Designing a minibinder against a colicin D immunity protein

The binder covers a surface of helices and loops on a bacterial colicin D immunity protein domain, where aromatic and other nonpolar side chains lie among acidic ones.

The target sequence is: MTKREQLYYLLEAFKRGEYDIPTFCEAYQDVFYPDIPYDELTHSELAVFDALGEVVARFSPHEDDFKACPGFYRTAKEIEAAIQKASSDLSKQS

The 69-residue starting binder is: SYNEVVKRILEIVENYDDEEAVDLVIEVLDESGLSDEMIERLYYIAMAQAHKKGYGEFFKRLIEWKKRR

This is the structural model for those sequences.
């Protein structure tokens, strides 16, 4: 599978309930960051996946993290919202 | 501690340019004594921050550092 296909697969698999938030975050970062697929993505697709990656990297399930670094971390609910936004933004590219 | 390293990485990326920033980040990670799991989390935080800043050399060198590790 291409990197582009893997990114879209992750979004759909999450929508189907195949990934919890921590597992999605780990899988997403493993696909996107080691070799960002600049050649496979349009500029608008890249912007969406880039924004999602920035939020995903800040995910934490630990209350102590939020106390230690106020304003930096993102909750599971915020990650879910970011995934839904990414899916919505991508569907508008008719 | 883990969050002290997070704060240090954020400070480095904010206050130092591209190549100098990555040198400092790598030094911080190498000296941290944290578990491989924690290092991987910090690596992705650093990658996201460098990408947001448009730090091309930072991004390349951090990827290569991770592979050598």
């Amino acid at each position: 599978m291409t990197k582009r296909e893997q990114l879209y697969y992750l979004l759909e698999a999450f929508k189907r309930g195949e990934y919890d938030i921590p597992t999605f975050c780990e899988a997403y970062q493993d696909v996107f960051y080691p070799d960002i697929p600049y050649d496979e993505l349009t500029h608008s697709e890249l912007a969406v996946f880039d924004a999602l990656g920035e939020v995903v990297a800040r995910f934490s399930p630990h209350e102590d993290d939020f106390k230690a670094c106020p304003g930096f971390y993102r909750t599971a609910k915020e990650i879910e919202a970011a995934i839904q936004k990414a899916s919505s933004d991508l569907s508008k590219q008719s | 501690s883990y969050n002290e390293v997070v704060k240090r990485i954020l400070e480095i990326v904010e206050n130092y340019d591209d190549e100098e920033a990555v040198d400092l980040v790598i030094e911080v990670l190498d000296e941290s004594g944290l578990s491989d799991e924690m290092i991987e989390r910090l690596y992705y935080i650093a990658m996201a921050q460098a990408h947001k800043k448009g730090y091309g050399e930072f991004f390349k060198r951090l990827i290569e550092w991770k592979k050598r590790r």

All structures and changes in binding described here come from computation, not experiment. Each trial makes substitutions in the parent, the best design so far.

What do I45T and H51E do together? In the binder's third helix, I45 rests on target F72, while H51 lies against target I36, Y38 and D50 and hydrogen-bonds to D50. The variant ranks far worse, and no reliable complex emerges. Threonine offers less nonpolar surface and glutamate may repel D50, so either could be responsible.

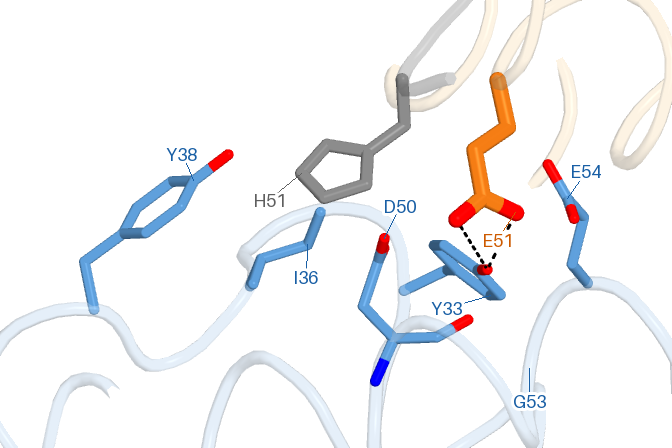
H51E near target I36, Y38 and D50, with the old side chain gray, the new one orange and target residues blue. Only one of the repeated predictions is pictured each time, with dashes for its possible hydrogen bonds; the description keeps to bonds found in a majority of the models.

How does the binder respond to N3K with E40N? N3, in the first helix, hydrogen-bonds to target D65 and Y73 and touches A68 and C69; E40, in the third, sits near the like-charged target D30. The pair is predicted to be strongly deleterious, leaving the binder's placement uncertain. Losing asparagine's hydrogen bonds may outweigh any relief of repulsion.

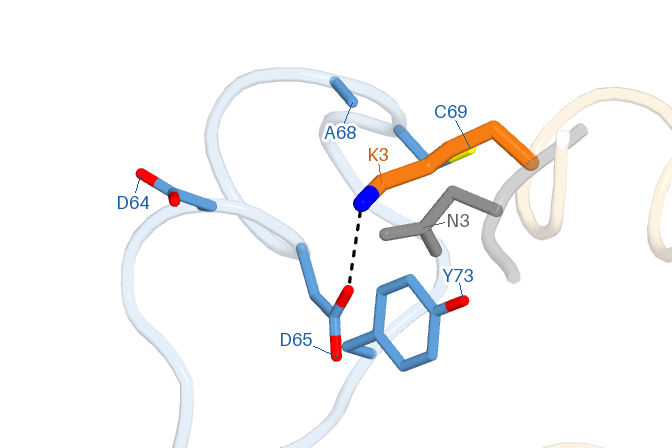
N3K beside target D65, A68, C69 and Y73.

What about Y2H? Binder Y2, at the start of the first helix, only grazes target Y73. The variant is predicted to bind more tightly and becomes the parent. H2 hydrogen-bonds to target D65, and binder N3 now also packs against Y73. The smaller, polar ring probably suits this acidic neighbor.

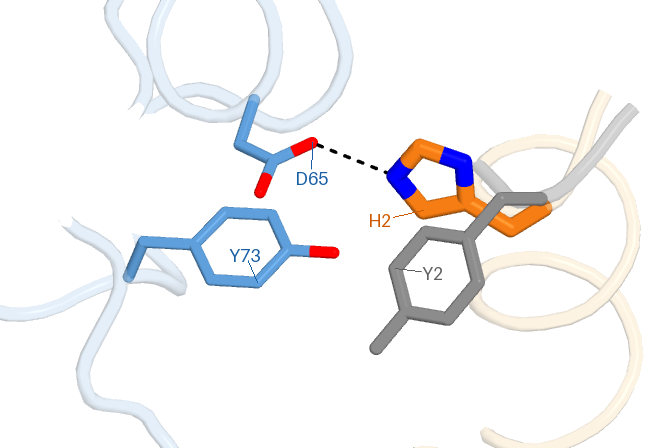
Y2H with target D65 and Y73.

What happens with I45G alone? This removes the binder side chain that lies on target F72. The design ranks far worse, with no dependable binding arrangement. Glycine both gives up the nonpolar contact and tends to destabilize helices, and either effect could matter.

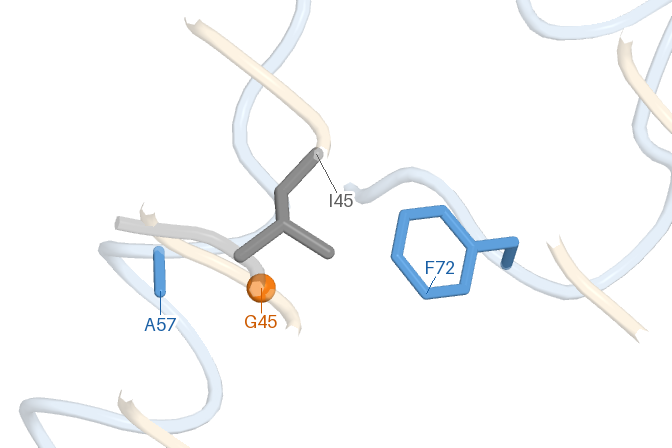
I45G near target A57 and F72.

How do N3F and L10W fare? Binder N3 hydrogen-bonds to target D65 and Y73, and binder L10 contacts F72. Together they are predicted to diminish binding sharply, and the model cannot settle on a complex. Phenylalanine cannot make those hydrogen bonds, and either large ring might crowd the first helix away from the target.

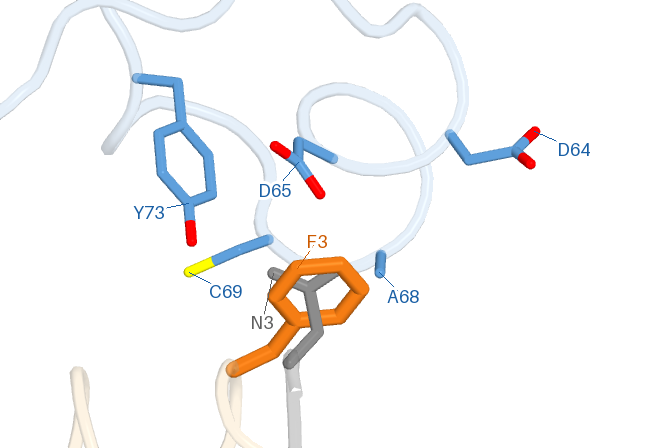
N3F among target D65, A68, C69 and Y73.

What follows from N3D with K52E? Besides N3's hydrogen bonds, these affect a salt bridge between K52, in the binder's third helix, and target E54. The modelled interaction gets weaker. D3 retains only contact with target A68, and E52 puts a negative charge near E54. Binder H2 gains a hydrogen bond to Y73 and V6 reaches C69, but K7 loses its hold on A68 and C69. Both new carboxylates plausibly clash with acidic neighbors.

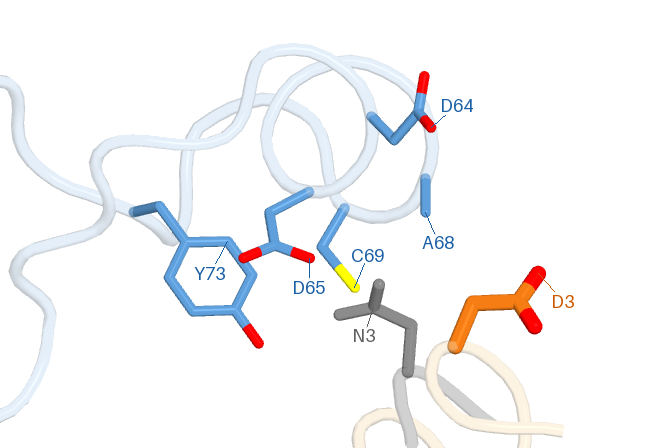
N3D beside target D65, A68 and Y73.

What is the effect of V6E? Binder V6, in the first helix, sits against target F72. The substitution is predicted to be highly deleterious, and the binder has no well-defined position. Burying a charge against an aromatic ring is probably costly.

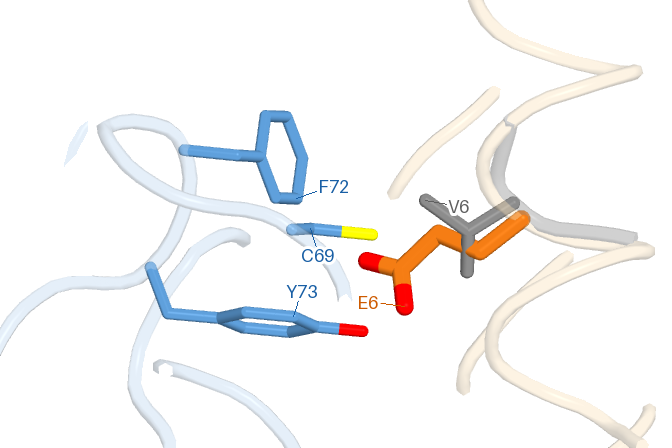
V6E near target C69, F72 and Y73, with the variant laid onto the earlier design's pose.

Where does F59K lead? F59, in the binder's fourth helix, covers target Y33, P34 and I36. The change is predicted to be neutral, so the parent stays. K59 forms a salt bridge with target D50, which may offset the lost packing.

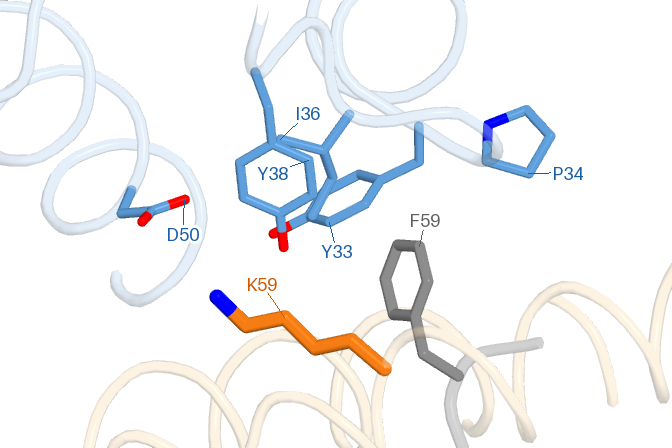
F59K with target Y33, P34, I36 and D50.

And K52R? Binder K52 both touches and forms a salt bridge with target E54. The variant ranks about the same and is not kept. R52 still lies against E54 without the bridge, suggesting that the charge pairing contributes little.

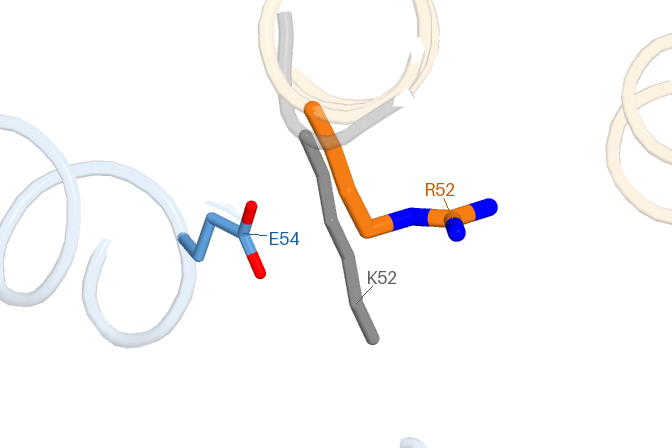
K52R next to target E54.

What comes of K52Q with F59M? Binder K52 pairs with target E54, and F59 covers Y33, P34 and I36. The combination is predicted to boost binding, and both substitutions carry forward. Q52 stays against E54 and M59 contacts I36. Binder A48 now meets Y33, and E40 is no longer close to D30. The flexible methionine may let the helices settle differently, though neither substitution is tested alone.

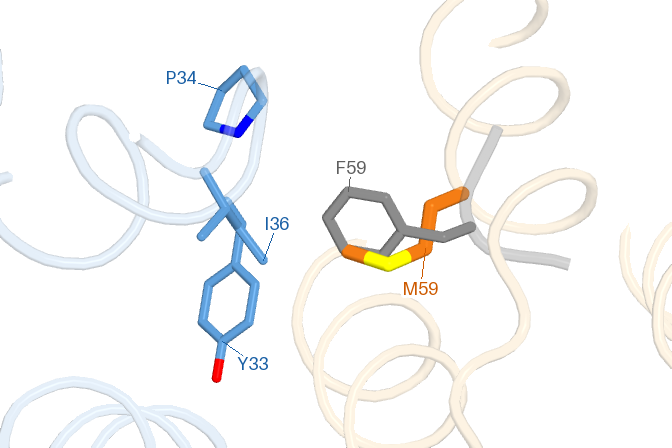
F59M beside target Y33, P34 and I36.

How do A48S and I63A change things? A48, in the binder's third helix, touches target Y33, and I63, in the fourth, touches P34. This design ranks far better and becomes the parent. S48 only brushes target Y33, G53, E54 and A57, while A63 keeps the P34 contact. Binder M47 gains contact with P34, and H51 with Y33. Less bulk at 63 may allow a closer approach, but serine's share of the gain is unknown.

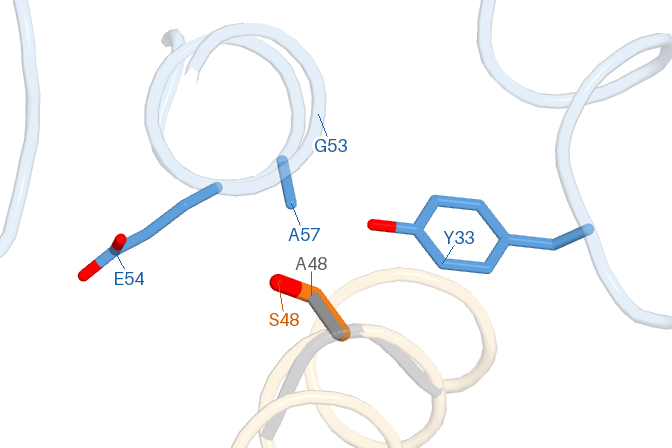
A48S facing target Y33, G53, E54 and A57.

What does S48E do? Binder S48 makes only glancing contact with the target around Y33 and E54. Predicted binding is essentially unchanged, and serine stays. E48 packs against target Y33, E54 and A57, and binder M59 reaches Y33, but repulsion from E54 may cancel these gains.

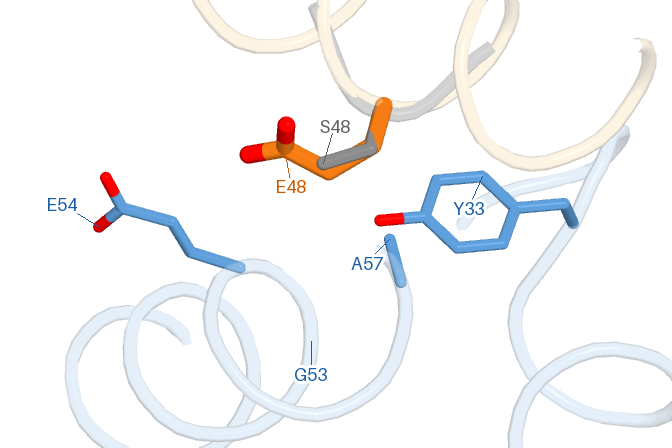
S48E near target Y33, E54 and A57.

What happens when R41M accompanies I45R? In the binder's third helix, R41 forms a salt bridge with target D65, and I45 contacts F72. The variant ranks far worse and yields no trustworthy model of the complex. It loses a charge pair and puts a charge at a nonpolar contact, either of which could explain the result.

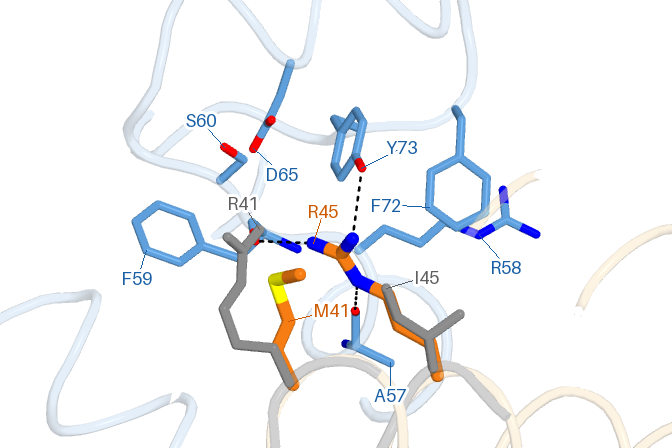
I45R and R41M near target D65, F72 and Y73.

How about V6F with K7M? Binder V6 lies on target F72, while K7 touches C69 and hydrogen-bonds to the backbone of A68. The variant is predicted to bind much more weakly. F6 contacts C69 and F72, and M7 keeps C69 but lacks the hydrogen bond. Binder N3 also stops packing against Y73. The missing bond or displacement by the larger ring may be to blame.

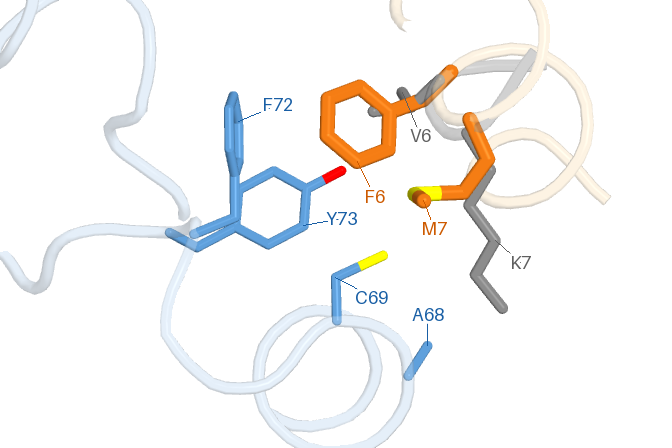
V6F and K7M with target A68, C69 and F72.

What is the result of Y43W with S48A? In the binder's third helix, Y43 skims target P34, and S48 lightly touches Y33 and nearby residues. The modelled interaction gets much weaker. W43 packs against Y33 and P34, and A48 against Y33, while binder H51 loses Y33. Tryptophan may disturb the fit or serine may matter, but the contacts do not clearly explain so large a drop.

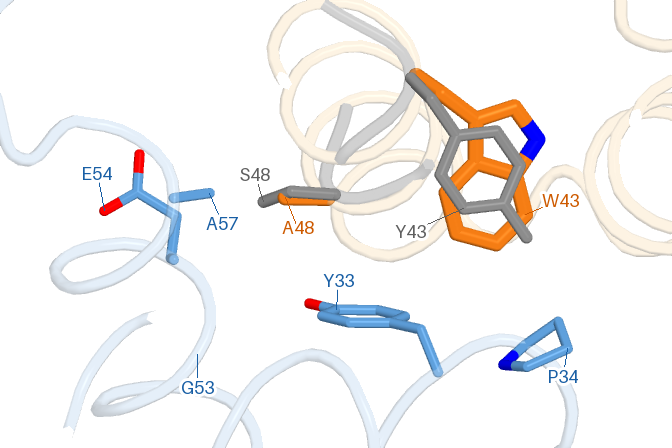
S48A and Y43W around target Y33 and P34.

What do K7A and S48G bring? Binder K7 holds target C69 and the A68 backbone, while S48 sits loosely near Y33. The pair ranks far worse. A7 makes no lasting contact and G48 scarcely reaches Y33. Binder M59 gains Y33, but V6 loses F72. The first helix probably loses an anchor, and glycine may also loosen the third.

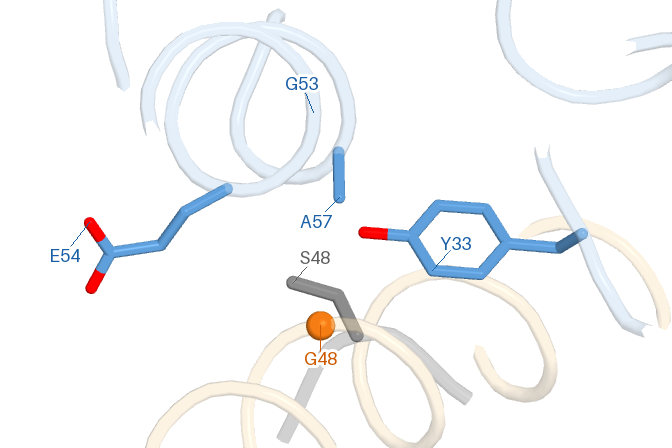
S48G near target Y33, G53, E54 and A57.

The best design carries Y2H, A48S, K52Q, F59M and I63A. It ranks far better than the start, and its interface is predicted with confidence.

Its sequence is: SHNEVVKRILEIVENYDDEEAVDLVIEVLDESGLSDEMIERLYYIAMSQAHQKGYGEFMKRLAEWKKRR

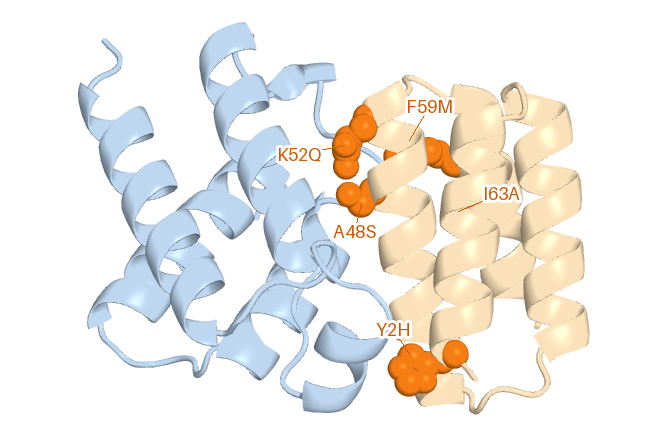
The whole final complex, with the target pale blue, the binder pale orange and side chains that differ from the start as orange spheres.

For this target, the predictions favor aliphatic side chains at binder positions 6, 10 and 45 around target F72, with the clearest evidence at 6 and 45. Beside them, they favor polar partners: H2, N3 and R41 for target D65, and K7 for the A68 backbone. Every variant replacing N3 or K7 ranks worse, although each carries a second substitution.

Across the interface, binder Y44, M47, H51, M59 and A63 cover the target's Y33, P34 and I36 patch, with H51 also hydrogen-bonding to D50. The predictions favor Q52 with M59, and S48 with A63, as pairs, while tolerating glutamate at 48, arginine at 52 and lysine at 59. They argue against putting charge by F72 or stripping the side chain from 45 and, less directly, against acids at 3, 51 or 52 and large aromatic substitutions in the first helix.